# Reshaping a minibinder for PqqD

A valine wedged between two arginines puts a spot of grease in a highly charged loop of PqqD, a pyrroloquinoline quinone biosynthesis protein from Alphaproteobacteria. This protein is the target of our 91-residue minibinder. Nothing here is measured: all structures and binding effects are computational predictions.

Target sequence: MIGATSQPRLARGVRLQADRVRGGFNLLAPEHVLRVNASSVAILDLCDGQRSLDQIVDQLATNYAIDRDRIERDARALLDDLVARRMVEA

Starting binder: QNNYTISEEELPKDPDSERYRETDEELLLIWAQFKLEEAGIEDPSEEEIEAAAEELAEALEGLSLEEIFARFRRDYEAAFEREERERRRRQ

The two are predicted to dock like this:
Amino acid sequence: MIGATSQPRLARGVRLQADRVRGGFNLLAPEHVLRVNASSVAILDLCDGQRSLDQIVDQLATNYAIDRDRIERDARALLDDLVARRMVEA
Amino acid sequence: QNNYTISEEELPKDPDSERYRETDEELLLIWAQFKLEEAGIEDPSEEEIEAAAEELAEALEGLSLEEIFARFRRDYEAAFEREERERRRRQ
């Protein structure tokens, strides 16, 4: 489980692709293609391996008029799922 | 459901008794866009992607979905290795 001090980043070989035909985004990896939405991309764009989860949540709370506790739950749920899929490392 | 969405478009883990045309089309569009971007077209039009996807469909005719995914994976891994070499050369 990702904690407040975890420093998540996209795993090696994982990238985002803006889907020009269908809209939205694809998260590409050597063995997977996942479709992700704009909220997920906002979180993943801050996952640089140097920001802690706490810093990511603070930045998103600054950027959007959304309750910090909600942002933290959403970010944690997304990142826990992607860690389980080996698409994010923390 | 959370405010984020992950839909798993896992390219054909379950090759049905019949092939999905919709699944093939999605894979081909994703792959075609990827190939155009790797060739240096940074903002390919929908028409360019669709044309490239049709070319892929012709080249891949008769292959199983597993073979199609394996070829996409090879292209993807080759592009990643190329990016890594370029990144190191700049350092």

Each design mutates the parent sequence, meaning the best binder so far. Mutated positions always belong to the binder.

## Design 1

We begin with Y to F at position 4 and F to Y at position 80. Loop residue Y4 rests against target S39 and D74, while F80, in helix 3, meets target R12 and G13.

The pair is predicted to be harmful. No reliable bound arrangement emerges, so we cannot tell whether removing one hydroxyl or adding the other is responsible.

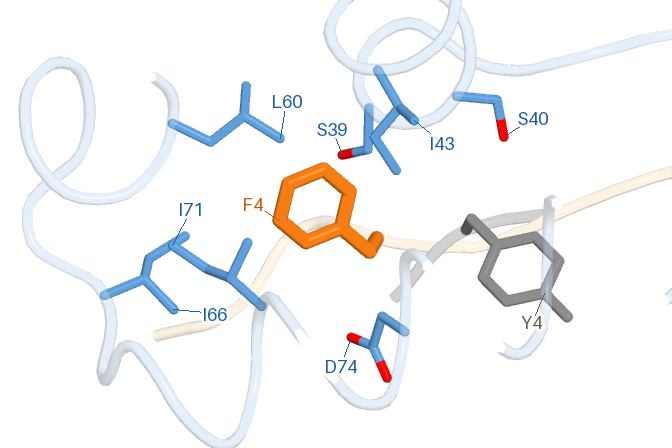
Y to F at position 4 near target residues including S39 and D74, with the old side chain gray, the new one orange and the target blue. Throughout, dashed lines are the polar contacts of just the one model drawn; the text goes by what most predictions agree on, which may be fewer bonds.

## Design 2

Next comes F to W at position 72, in helix 3, where the phenylalanine only grazes target V33.

This design is expected to be a stronger binder and becomes the parent sequence. The binder shifts, with W72 lying against target L28 and V33 and hydrogen bonding to the backbone of A29. Binder I30 also reaches target V33. Tryptophan probably suits this patch because its larger ring covers hydrophobic surface while offering an NH donor that phenylalanine lacks.

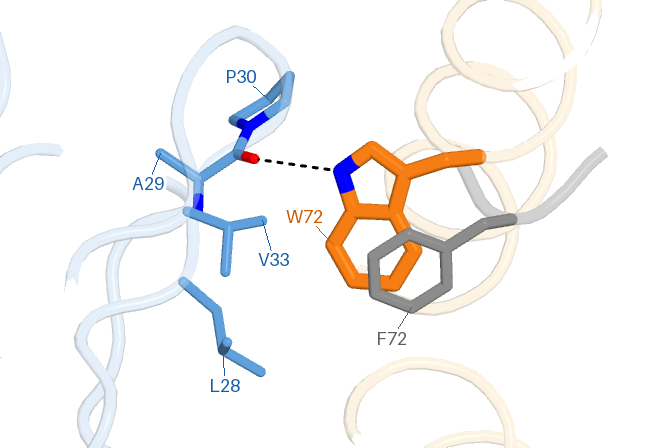
F to W at position 72, beside target L28, A29, P30 and V33.

## Design 3

This design combines I to D at position 49 with W to I at position 72. I49, in helix 2, touches target R20 and V21, and W72 engages target L28, A29 and V33.

The result is expected to be a much weaker binder, with no dependable placement on the target. A charge beside valine and the loss of the large ring could both cost binding, but this design cannot separate them.

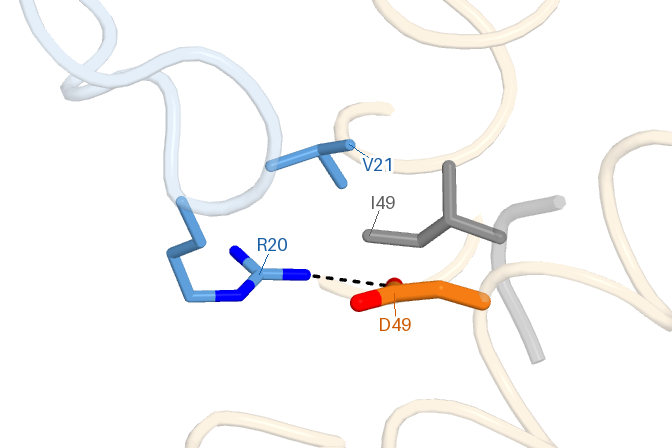
I to D at position 49, beside target R20 and V21.

## Design 4

The mutation is E to N at position 18, a loop residue whose backbone hydrogen bonds to target N37 in the parent sequence.

It is predicted to be damaging. The binder moves, and N18 makes no lasting contact. Since asparagine has the same backbone, the contacts offer no clear explanation.

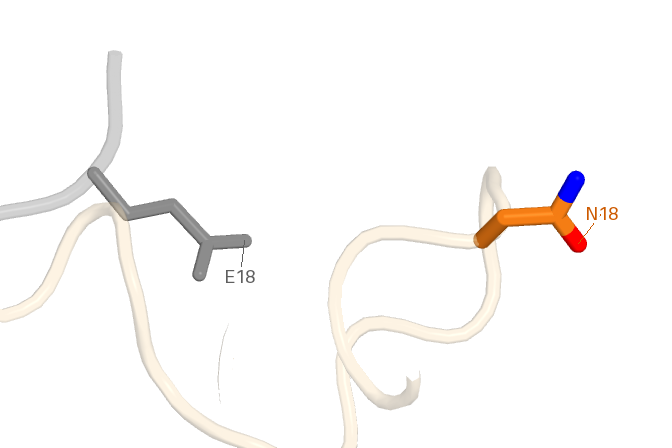
E to N at position 18, with the old binder overlaid on the new pose.

## Design 5

Here we test D to H at position 16 and E to W at position 22. Loop residue D16 has no regular partner, whereas E22, in strand 1, touches target L34 and forms a salt bridge with R85.

Together they are predicted to be harmful. Neither new residue holds on to the target, and the shifted binder loses packing between helix 3 and target P30. The missing salt bridge is a plausible cause, though H16 may contribute.

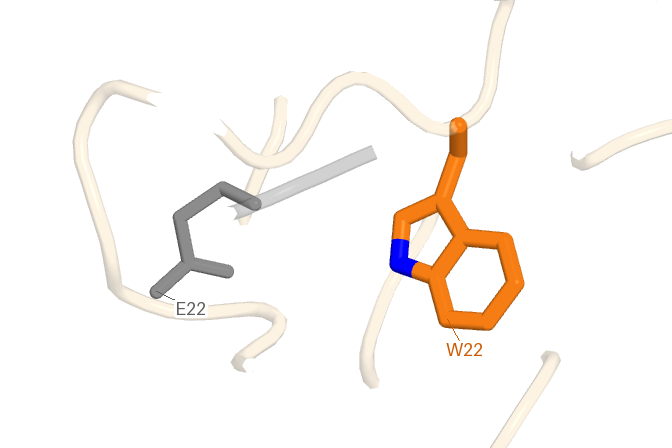
E to W at position 22, with the old binder overlaid on the new pose.

## Design 6

Two prolines enter: R to P at position 19 and E to P at position 46. Loop residue R19 bonds through its backbone to target N37 and S40, pairs with D74 and touches L78. Binder E46, in helix 2, contacts target V21.

The combination is predicted to be advantageous, and both mutations carry forward. P19 keeps both backbone bonds and P46 still meets V21, although salt bridges to target D74 and R22 disappear. Proline restricts backbone motion and may help preset the bound shape, but neither mutation can be credited alone.

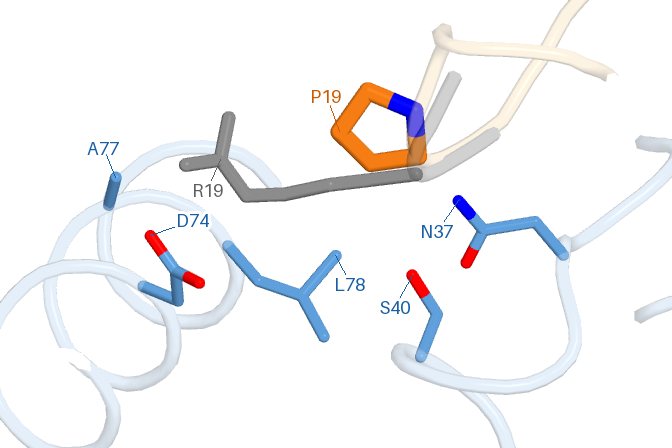
R to P at position 19, near target N37, S40, D74, A77 and L78.

## Design 7

Now consider F to L at position 80, where the ring lies against target R12 and G13.

The mutation is predicted to be helpful and joins the parent sequence. L80 touches only G13, and binder E26 regains its salt bridge with target R22. A smaller hydrophobic side chain may fit more easily against this target loop.

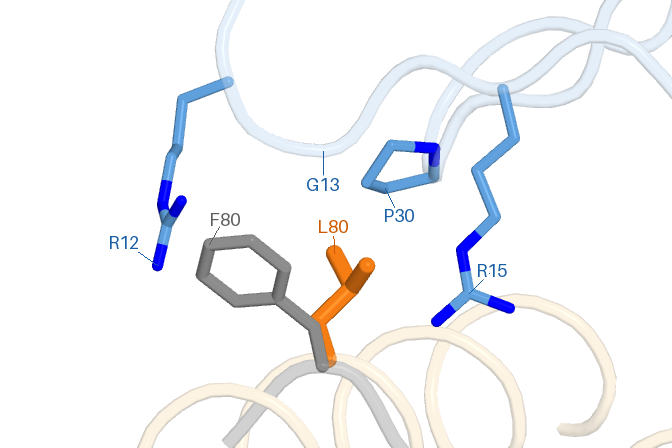
F to L at position 80, near target R12, G13, R15 and P30.

## Design 8

We pair S to D at position 17 with I to V at position 49. Loop residue S17 brushes target N37, and I49 contacts target R20 and V21.

The pair is predicted to be tolerated, without gain, so the parent sequence stays. D17 remains peripheral. V49 keeps V21 but lets go of R20, which binder P44 picks up, perhaps compensating.

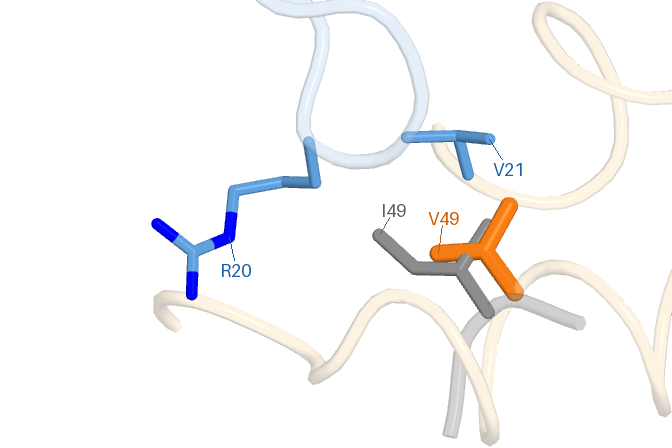
I to V at position 49, beside target R20 and V21.

## Design 9

The mutations are P to I at position 12 and Q to N at position 33. Loop residue P12 touches target I66. Q33, in helix 1, lies against target Q17 and R20 and hydrogen bonds to the backbones of A18 and R20.

A weaker binder is expected. I12 has no stable contact, and N33 retains only Q17. The shorter amide probably cannot reach the target backbone, although the lost proline may also matter.

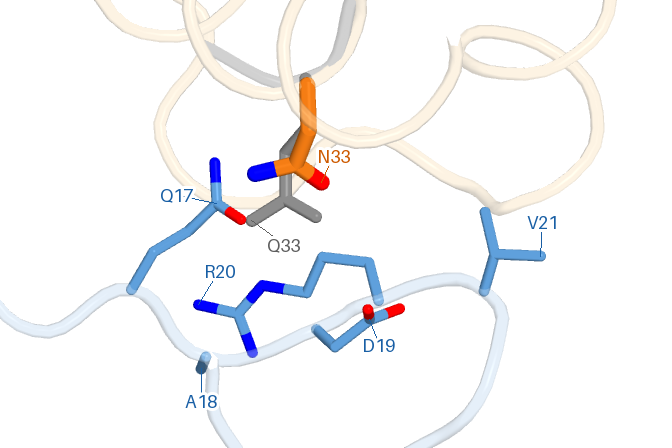
Q to N at position 33, beside target Q17 through V21.

## Design 10

Y to G at position 20 removes a whole side chain from strand 1. The tyrosine touches target L34, V36, L78, D81, L82 and R85, hydrogen bonding to D81 and R85.

The mutation is predicted to be harmless, though it is not kept. G20 has no lasting contact, and the binder shifts and loses its backbone bonds to target N37. The contacts do not explain why this costs so little.

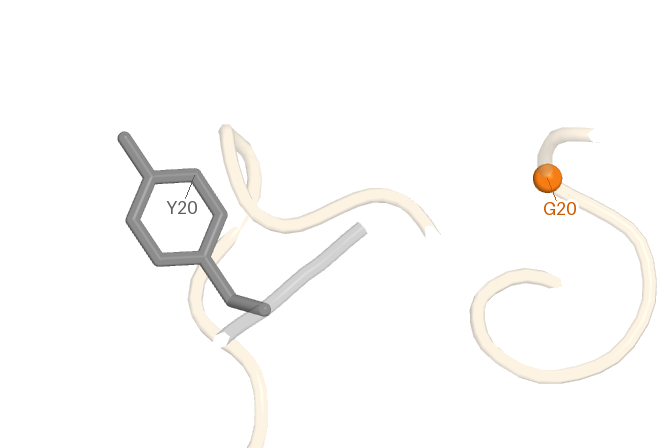
Y to G at position 20, with the old binder overlaid on the new pose.

## Design 11

In helix 3 we try Y to V at position 76. The tyrosine hydrogen bonds to the backbones of target G13 and L28 and nestles among these residues, R15, A29 and P30.

This is predicted to be damaging. V76 reaches only P30, and the binder moves, bringing its F34 against target R15 and L28. Those new contacts apparently cannot replace tyrosine's ring and hydroxyl.

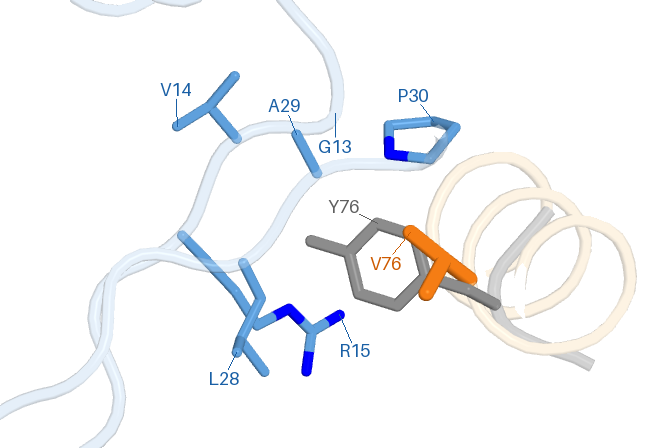
Y to V at position 76, near target G13 through R15 and L28 through P30.

## Design 12

Two side chains shrink: L to A at position 11 and I to V at position 30. Loop residue L11 skims target Y64 and I66. I30, in helix 1, touches target N26 and V33 and bonds through its backbone to Q17.

The changes are predicted to be tolerated but are not adopted. A11 loses contact, while V30 preserves all three interactions, suggesting that the smaller branched side chain is enough.

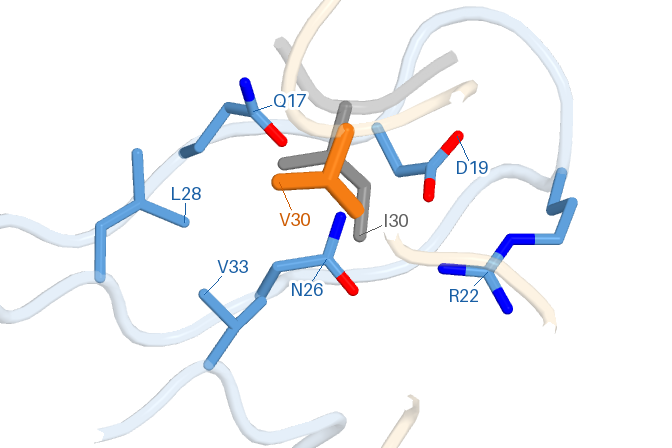
I to V at position 30, near target residues including Q17, N26 and V33.

## Design 13

E to W at position 83 replaces a helix 3 glutamate that forms a salt bridge with target R15.

This design is expected to be a far weaker binder. W83 leans on R15, but the binder shifts and its backbone bonds to target N37 break. A neutral, bulky ring seems a poor substitute for a complementary charge, even with new contacts elsewhere.

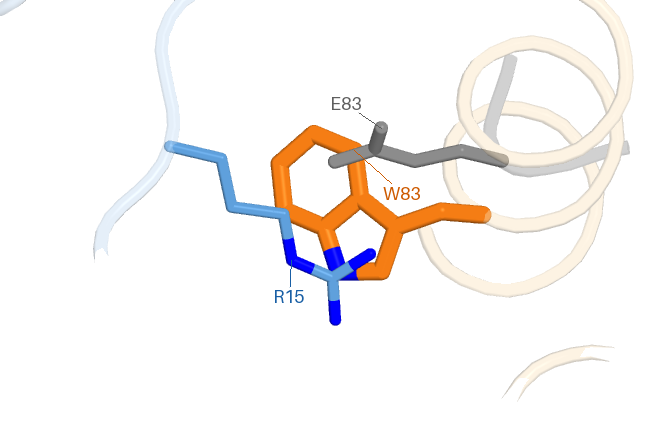
E to W at position 83 beside target R15, with the old binder overlaid on the new pose.

## Design 14

E to P at position 18 revisits the loop residue whose backbone bonds to target N37.

Proline is predicted to be harmless, and the parent sequence stands. P18 only brushes N37, so neither that bond nor the negative charge appears essential. Why asparagine fares worse remains unclear.

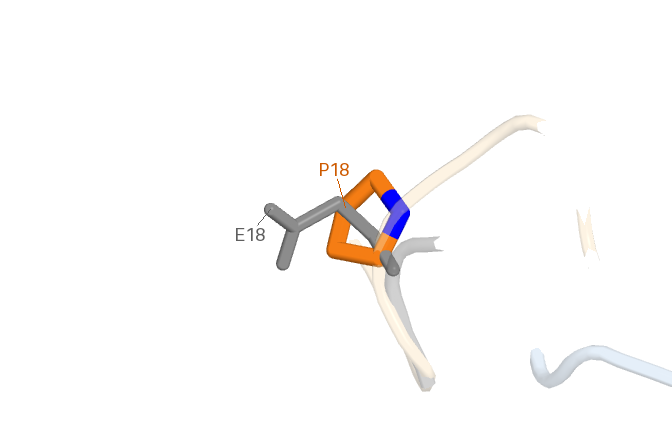
E to P at binder position 18.

## Design 15

A to L at position 52 enlarges a helix 2 residue with no consistent target contact.

The mutation is predicted to be tolerated and is not retained. Leucine does not engage the target either, which probably explains the lack of change.

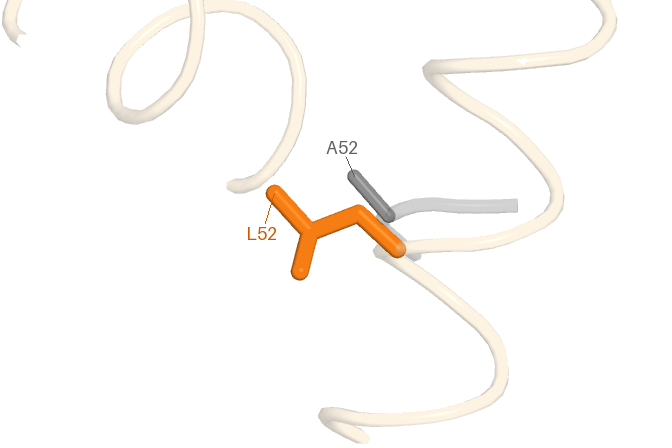
A to L at binder position 52.

## Design 16

W to I at position 72 now appears alone. The tryptophan covers target L28 and V33 and bonds to the backbone of A29.

It is predicted to be severely damaging. I72 makes no stable contact, and the displaced binder loses backbone bonds to target N37 and S40. Hydrophobicity without reach or a donor seems insufficient. This mutation could account for design 3, leaving the effect of D49 unknown.

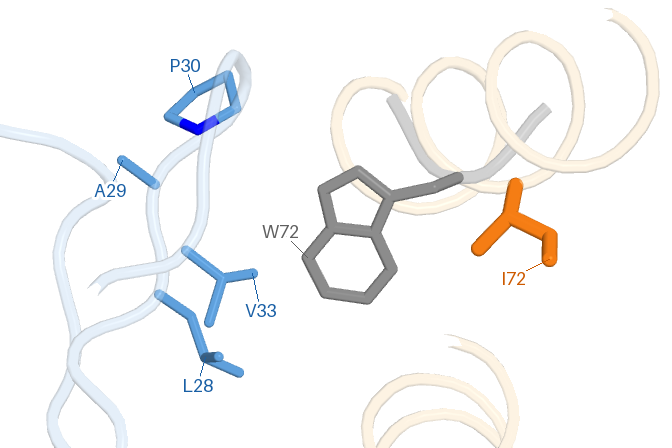
W to I at position 72, beside target L28, A29, P30 and V33.

## What this target wants

Design 7 is the best overall and is expected to be a much stronger binder than the start. It carries P19, P46, W72 and L80.

Final sequence: QNNYTISEEELPKDPDSEPYRETDEELLLIWAQFKLEEAGIEDPSPEEIEAAAEELAEALEGLSLEEIFARWRRDYEAALEREERERRRRQ

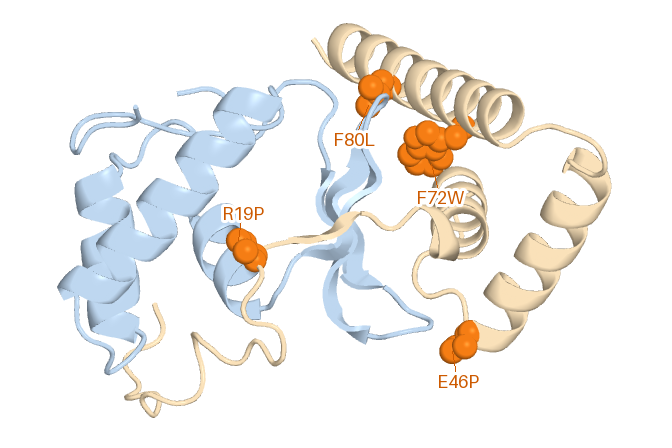
The final complex, with the target pale blue, the binder pale orange and the mutated side chains as orange spheres.

The predictions favor an interface anchored by binder helix 3. Positions 72 and 76 call for aromatics that also hydrogen bond to the target backbone, tryptophan and tyrosine respectively. Glutamate suits position 83, opposite target R15, and leucine is preferred to phenylalanine at 80.

Paired mutations give more tentative support to prolines at 19 and 46, glutamate at 22, and keeping P12 and Q33. Valine appears sufficient at 30 and 49, while binder Y20 is dispensable in the models despite its broad contact.

The predictions argue against short aliphatic side chains at 72 or 76, tryptophan in place of the acid at 83, and asparagine at 18.